# Reshaping a nanobody against an archaeal YdhG-like protein

Our target is a YdhG-like domain-containing protein from Archaea: MSCKKVTTVDEYIKEAELLLRPLCERACDLLRSAAPGLREGIKWGAPNWSGNGNVCGLGAFSQHVDLFFFFGARLDDPRGLLEGTGKGMRHVKLFPGAEIDESGIRELTARAIALDAGSG

Our starting nanobody, numbered sequentially along the chain, is: EVQLVESGGGLVQPGGSLRLSCAASGFDFSDSFLSWVRQAPGKGLEWVATIYPFDDSTDYVDSVKGRFTISRDNAKKSLYLQMNSLRAEDTAVYYCAKDLFGVDSSYYRGQGTLVTVSS

Co-folded model of the target and the binder:
Amino acid sequence: MSCKKVTTVDEYIKEAELLLRPLCERACDLLRSAAPGLREGIKWGAPNWSGNGNVCGLGAFSQHVDLFFFFGARLDDPRGLLEGTGKGMRHVKLFPGAEIDESGIRELTARAIALDAGSG
Amino acid sequence: EVQLVESGGGLVQPGGSLRLSCAASGFDFSDSFLSWVRQAPGKGLEWVATIYPFDDSTDYVDSVKGRFTISRDNAKKSLYLQMNSLRAEDTAVYYCAKDLFGVDSSYYRGQGTLVTVSS
């Protein structure tokens, strides 16, 4: 019995837990609109947006959604949205029914895009 | 084929410690999201912790922050969960899992290892 592998972001969202799908759709729409010049796909089994390298992504867990930023430790985060303790990557954790700081996420995404462009 | 085999569970008193291990094969271990999930008697699956592939960033459910540590050894293809300051509510079957979504819904996880916290 094998698991079905998703190959597109839209497939990923359809496979997410039913209660999380609206949150996944909203998070995906937010990243798509904030990063229209980035290449969208699936890496590591999850939605990924890349330019010169990996910029951001989305991961649906059973009860929340993470927006992850590969350059997270290098991003100014005046609103305190980023979590995580790794060497570089950070994430924003989103919950069903909670308010989403969309403007803050757009600012993080824009800064992440700028860092990616400067590395190339 | 993907295989995940958990070990290290057992009976422990409140306040005690256990270290769970997960031996993995059949996939690109270092480039995978890896998680621990648990199922308490009569309950659904609960996500516990995740370690990210790129730089070993970690995330935990609030109830275990400061007590549990997820880690991995890419050379040994092994995932670990160090559990300290154990409480009765930590009693569960613990599973290691590959990938972010579907921890409840069918993506790869092992058969589990039982942790019982009881005086």

All structures and binding effects here are computed, and only experiments could confirm them.

## 1. Positions 33 and 100

We begin by mutating the nanobody's Phe33 to Thr and Leu100 to Gly, and predicted affinity falls. Phe33, in CDR1, rests against target Trp44 and Phe68, and Leu100, in CDR3, against target Gly59 and Phe61. The variant cannot be placed reliably, so lost hydrophobic packing is only an inference.

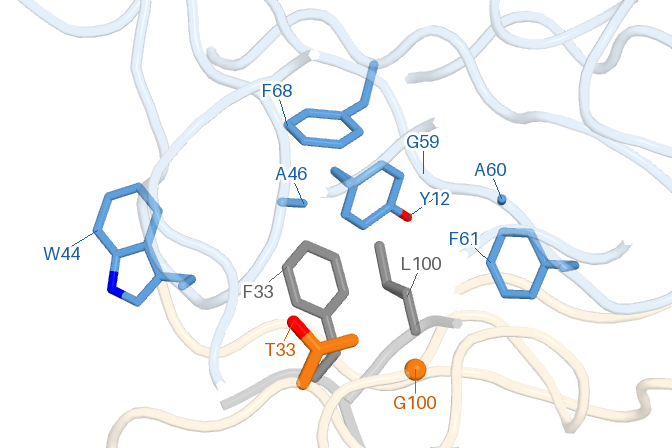
Phe33 to Thr and Leu100 to Gly, old side chains gray and new orange, with target residues including Trp44, Phe61 and Phe68 in blue. Throughout, dashed lines are the polar contacts of just the one model drawn; the text goes by what most predictions agree on, which may be fewer bonds.

## 2. Positions 100 and 104

Leu100 to Ile with Asp104 to Glu leaves predicted binding about level. Isoleucine, still hydrophobic, keeps the contact with target Phe61, while the longer Glu104 brings its negative charge near target Glu17. We keep the starting design.

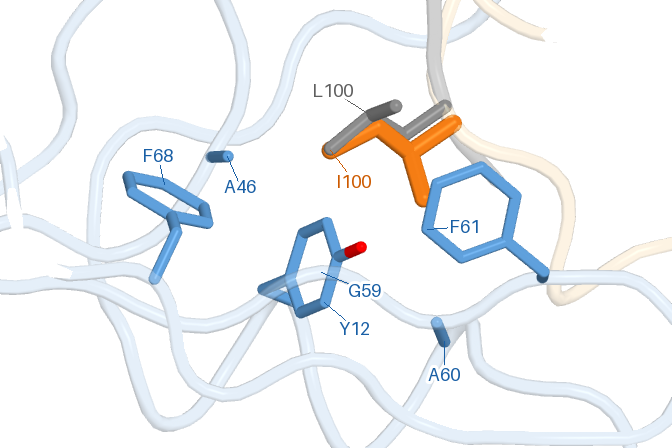
Leu100 to Ile, with target Gly59 and Phe61.

## 3. Positions 33, 55 and 100

Now take Phe33 to Thr, Asp55 to Asn and Leu100 to Gly: this variant is predicted to bind far worse. Beyond the mutations of variant 1, it alters a CDR2 aspartate that hydrogen-bonds to the target backbone at Gly88 and Met89. Asparagine may serve less well there, though we have no trustworthy structure to check.

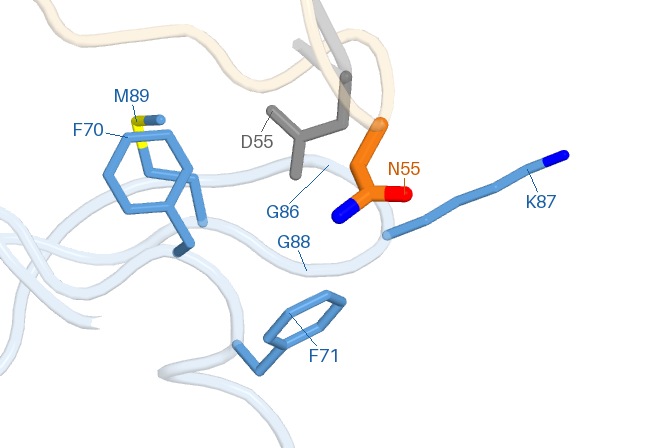
Asp55 to Asn, with target Gly88 and Met89.

## 4. Positions 55, 59 and 106

Asp55 to His, Asp59 to Arg and Ser106 to Phe are together expected to hurt badly. Ser106 only grazes target Cys3, but Asp59 hydrogen-bonds to target His91 and forms a salt bridge with target Lys93. Arginine could repel that lysine, although the new geometry is uncertain.

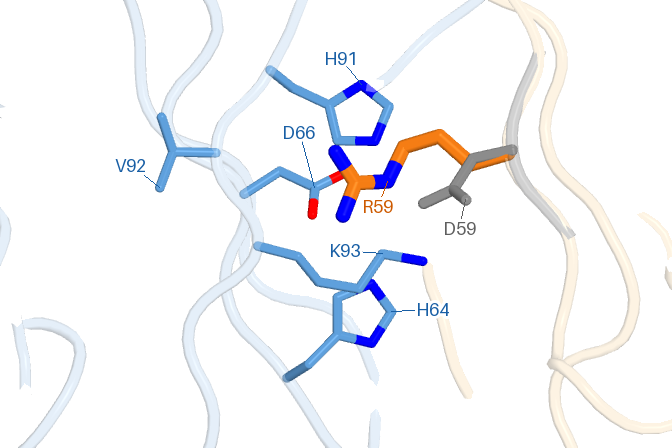
Asp59 to Arg, overlaid on the earlier pose, with target His91 and Lys93.

## 5. Positions 55 and 59

What about Asp55 to His with Asp59 to Leu? Binding is much less likely, by the model, and no dependable complex emerges. Leucine can make neither of Asp59's polar links, and histidine may disturb the backbone bonds at 55.

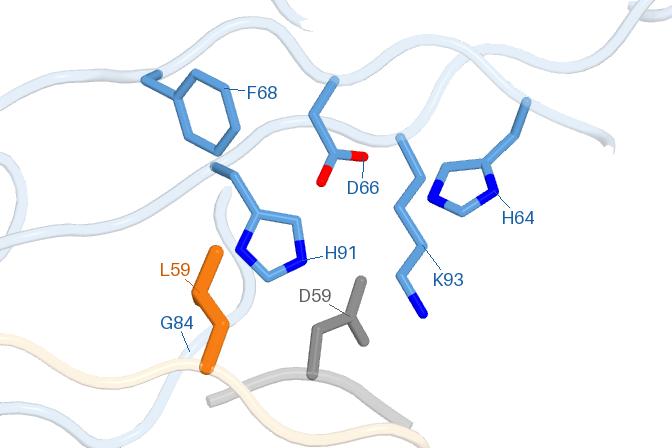
Asp59 to Leu, with target Asp66, His91 and Lys93.

## 6. Positions 55 and 100

Asp55 to Trp with Leu100 to Val is inferior by the score. Tryptophan lies against target Lys87 and Gly88 without the aspartate's hydrogen bonds, and the shorter valine scarcely reaches target Phe61. Either loss could matter.

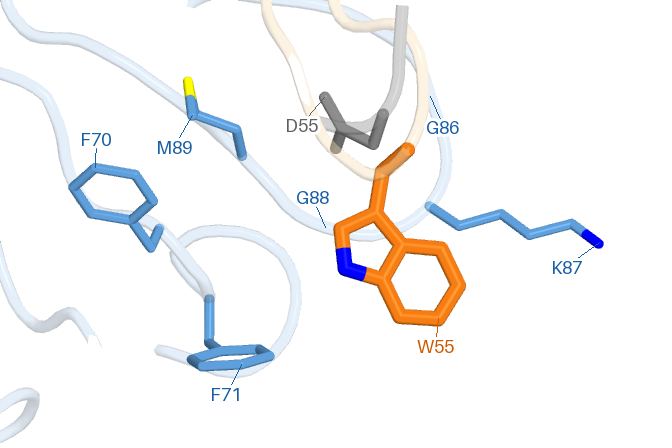
Asp55 to Trp, with target Lys87, Gly88 and Met89.

## 7. Positions 57, 58 and 101

With Ser57 to Arg, Thr58 to Ser and Phe101 to Thr, predicted affinity falls sharply. Ser57 hydrogen-bonds to the backbone of target Met89 and Thr58 to target Thr85, while Phe101 just brushes target Ala60. Arginine might crowd those bonds, but the variant's placement is too uncertain to tell.

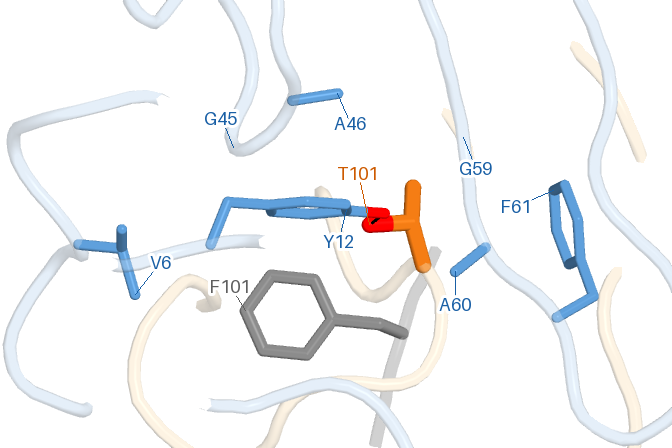
Phe101 to Thr, with target Val6, Tyr12 and Ala60.

## 8. Positions 33, 55 and 106

Next come Phe33 to Thr, Asp55 to Gly and Ser106 to Ile, a combination far inferior by the score. It settles into no convincing pose, plausibly because both the ring against target Trp44 and the carboxylate holding the target backbone are gone.

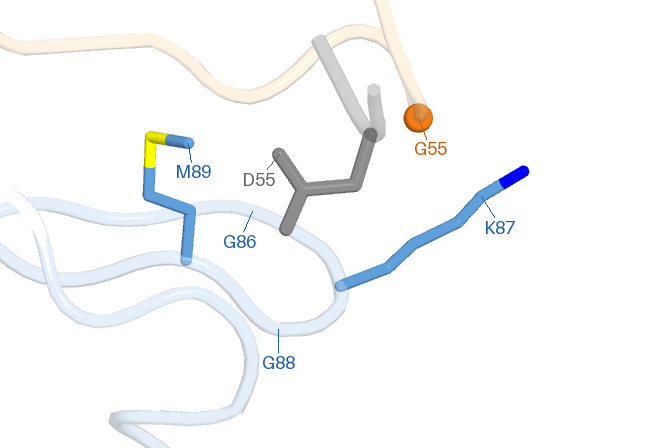
Asp55 to Gly, with target Gly88 and Met89.

## 9. Positions 55 and 57

Asp55 to Trp with Ser57 to Tyr is predicted to bind about as well as the running best. Trp55 trades hydrogen bonds for packing on target Phe70, Phe71, Gly88 and Met89. Tyr57 bonds to target Glu83 and His91 instead of Met89, and the nanobody's Thr58 loses its bond to target Thr85. Gains and losses seem to cancel, and the starting design stays.

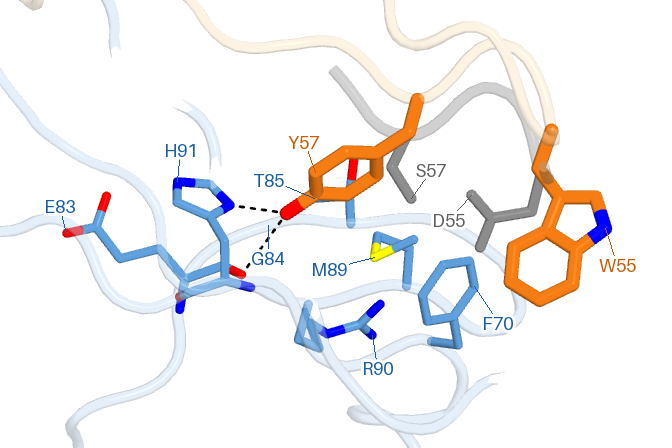
Asp55 to Trp and Ser57 to Tyr, with target Phe70, Met89 and His91.

## 10. Positions 33 and 54

Phe33 to Asp with Phe54 to Val is expected to hurt greatly. Both rings contact target Trp44 and Phe68, and Phe54 also reaches target Phe70 and Met89. We get no reliable pose, but burying a charge in that greasy patch is probably costly.

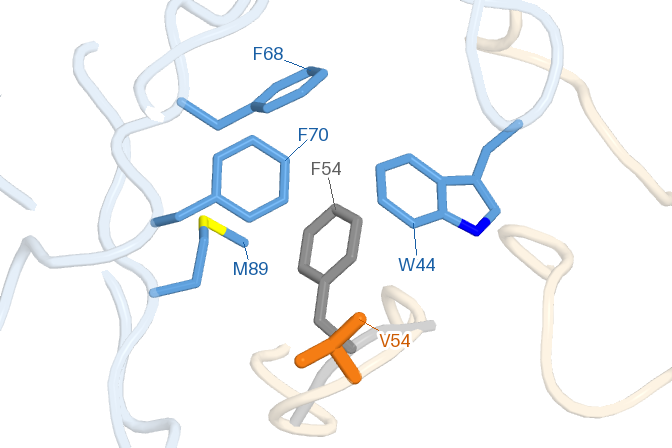
Phe54 to Val, overlaid on the earlier pose, with target Trp44, Phe68 and Phe70.

## 11. Positions 50 and 54

With Thr50 to Gln and Phe54 to Ile, predicted affinity rises. Glutamine keeps threonine's contact with target Phe61, and its longer side chain adds hydrogen bonds to target His64 and Asp66. Isoleucine leaves target Phe68 but holds Trp44, Phe70 and Met89. The nanobody also shifts, so the backbone of its framework residues Leu45 and Trp47 bonds to target Gln63. The new bonds may explain the gain, though neither mutation is tested alone. This becomes the running best.

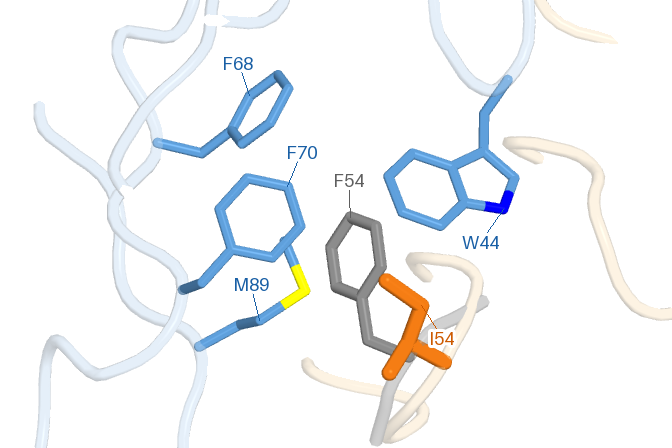
Phe54 to Ile, with target Trp44, Phe70 and Met89.

## 12. Positions 56, 99 and 100

We add Asp56 to Gly, Asp99 to Asn and Leu100 to Val, and the result is superior by the score. Position 99 moves from packing on target Phe61 to bonding with the backbone of target Ala60, perhaps because an amide can donate a hydrogen bond. Positions 56 and 100 have no steady partner beforehand; now Gly56 skims target Thr85 and Val100 meets target Cys3. We carry all three forward.

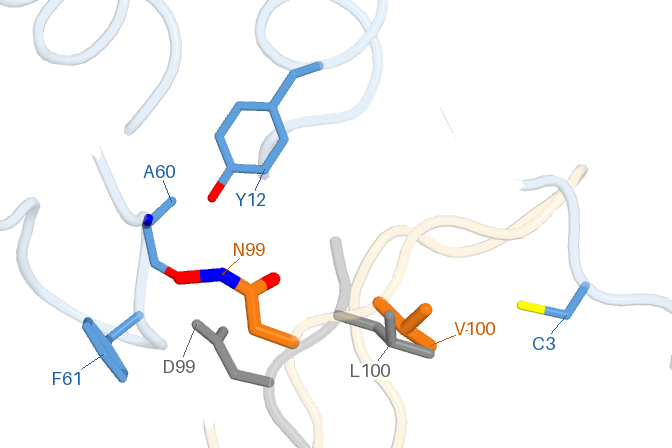
Asp99 to Asn and Leu100 to Val, with target Cys3, Ala60 and Phe61.

## 13. Positions 52 and 99

Tyr52 to Leu with Asn99 to Ser is predicted to bind much worse. Tyrosine does two jobs, hydrogen-bonding to target Asp66 and nestling against target Phe68, Met89 and His91. Leucine lacks the hydroxyl and ring, and serine may fall short of target Ala60, though the new contacts are unresolved.

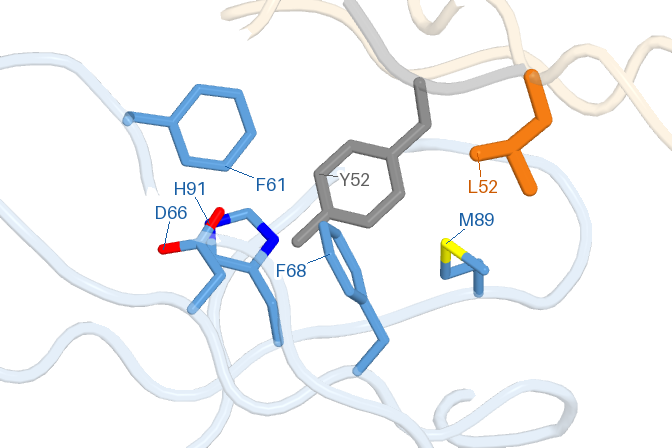
Tyr52 to Leu, with target Asp66, Phe68 and Met89.

## 14. Positions 50 and 57

Gln50 to Met with Ser57 to Tyr makes binding far less likely, by the model. Methionine cannot replace glutamine's hydrogen bonds, and Ser57's bonds to the backbone of target Thr85 and Met89 are also at risk. With no credible pose, and Tyr57 tolerated in variant 9, we cannot simply blame bulk.

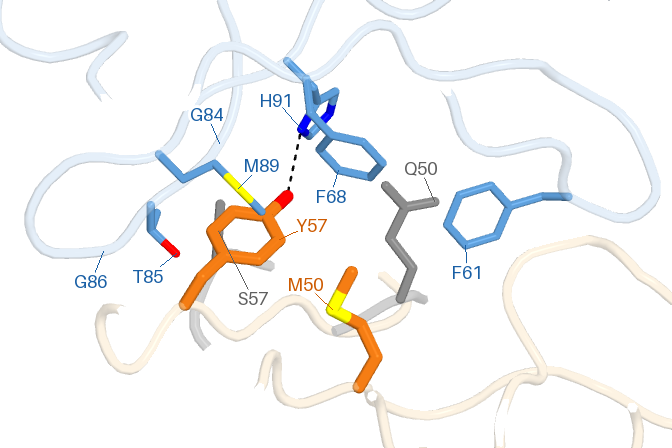
Gln50 to Met and Ser57 to Tyr, with target Phe61, Thr85 and Met89.

## 15. Positions 50 and 54

Gln50 to Thr and Ile54 to Phe restore two starting residues, and predicted affinity falls steeply. Phenylalanine touches the same target residues as isoleucine, whereas threonine loses the bonds to target His64 and Asp66. The nanobody's Asp59 also sits near the like-charged target Asp66 again. That points toward position 50 without proving it.

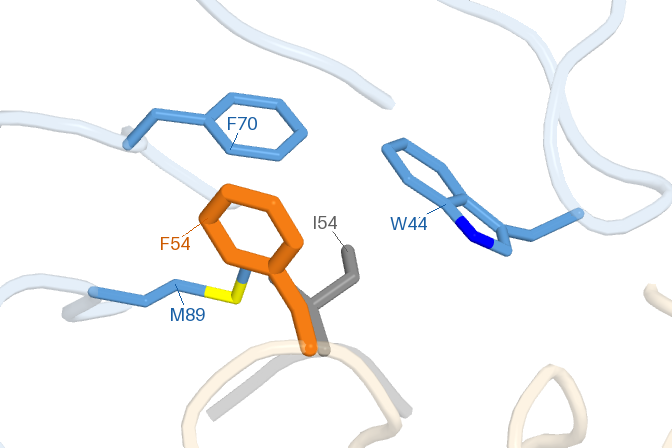
Ile54 to Phe, with target Trp44, Phe70 and Met89.

## 16. Positions 104 and 107

Asp104 to Trp with Tyr107 to Asp is expected to help. Their own contacts explain little: neither old residue has a steady partner, Trp104 only brushes target Glu17, and Asp107 stays free. Nearby, however, the nanobody's Phe101 and Gly102 gain backbone-to-backbone hydrogen bonds with target Glu17 and Ala60, respectively, suggesting that CDR3 settles differently. This becomes the running best.

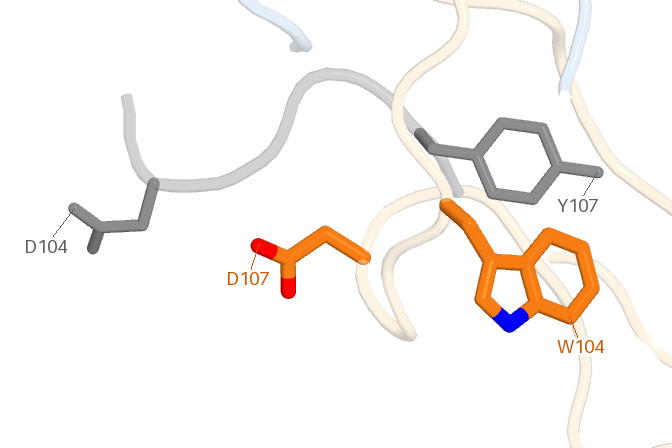
Asp104 to Trp and Tyr107 to Asp, with the old binder overlaid on the new pose and no target residue near enough to draw.

## 17. Positions 33 and 101

Phe33 to Leu with Phe101 to His is far inferior by the score. Phe33 spans target Trp44, Ala46, Phe61 and Phe68, and leucine retains only Phe61. Phe101 lies against target Lys4, Val6, Tyr12 and Glu15; histidine keeps only Tyr12 and loses the bond to target Glu17. Broad, nonpolar rings appear to fill these sites better.

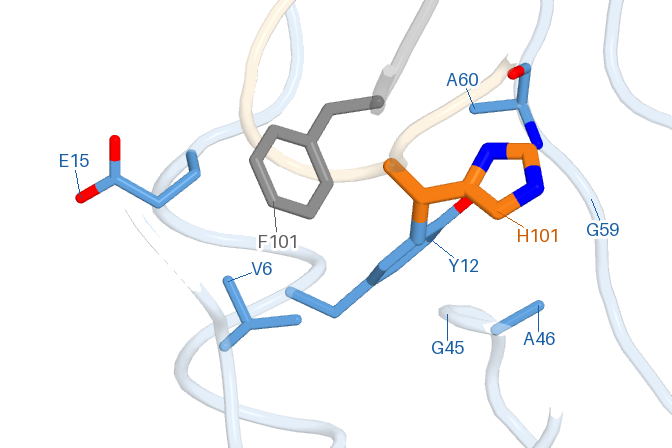
Phe101 to His, with target Val6, Tyr12 and Glu15.

## 18. Positions 52, 54 and 101

With Tyr52 to Asn, Ile54 to Trp and Phe101 to Glu, the nanobody is predicted to bind far worse. No clear pose emerges. Removing the well-packed rings at 52 and 101 probably costs contact, glutamate could repel target Glu15, and tryptophan may crowd target Trp44.

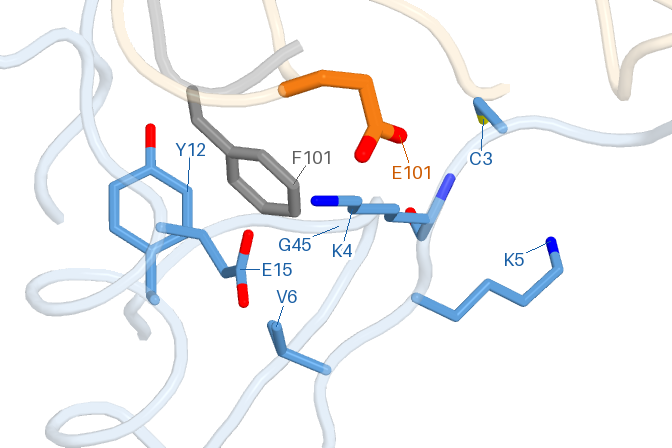
Phe101 to Glu, overlaid on the earlier pose, with target Lys4, Tyr12 and Glu15.

## What this target wants

The overall best is variant 16, predicted to bind far better than the start. It carries Thr50 to Gln, Phe54 to Ile, Asp56 to Gly, Asp99 to Asn, Leu100 to Val, Asp104 to Trp and Tyr107 to Asp.

Its sequence is: EVQLVESGGGLVQPGGSLRLSCAASGFDFSDSFLSWVRQAPGKGLEWVAQIYPIDGSTDYVDSVKGRFTISRDNAKKSLYLQMNSLRAEDTAVYYCAKNVFGVWSSDYRGQGTLVTVSS

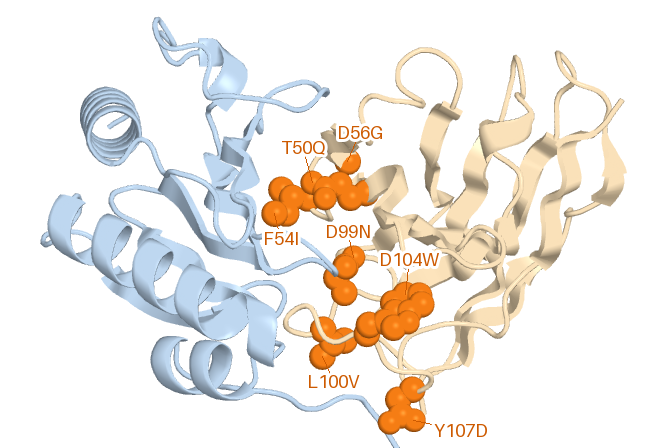
The final complex, target pale blue and binder pale orange, with side chains that differ from the start as orange spheres.

So what do the predictions favor? Remember that the mutations come in groups, so single-position lessons are inferences. First, they favor hydrophobic cover for target Trp44, Phe61, Phe68, Phe70 and Met89, supplied by the nanobody's aromatic Phe33 and Tyr52 and its branched Ile54.

Second, they favor well-matched polar groups around that patch: Gln50 reaching target His64 and Asp66, Asp55 and the small hydroxyl residues Ser57 and Thr58 holding the target loop from Thr85 to Met89, and Asp59 facing target His91 and Lys93. Third, they favor a CDR3 that seats Phe101 by target Tyr12 and offers its backbone to target Glu17 and Ala60.

They argue against shrinking the rings at 33, 52 and 101 or making them more polar, removing the amide at 50, and giving up the aspartates at 55 and 59 without compensating contacts.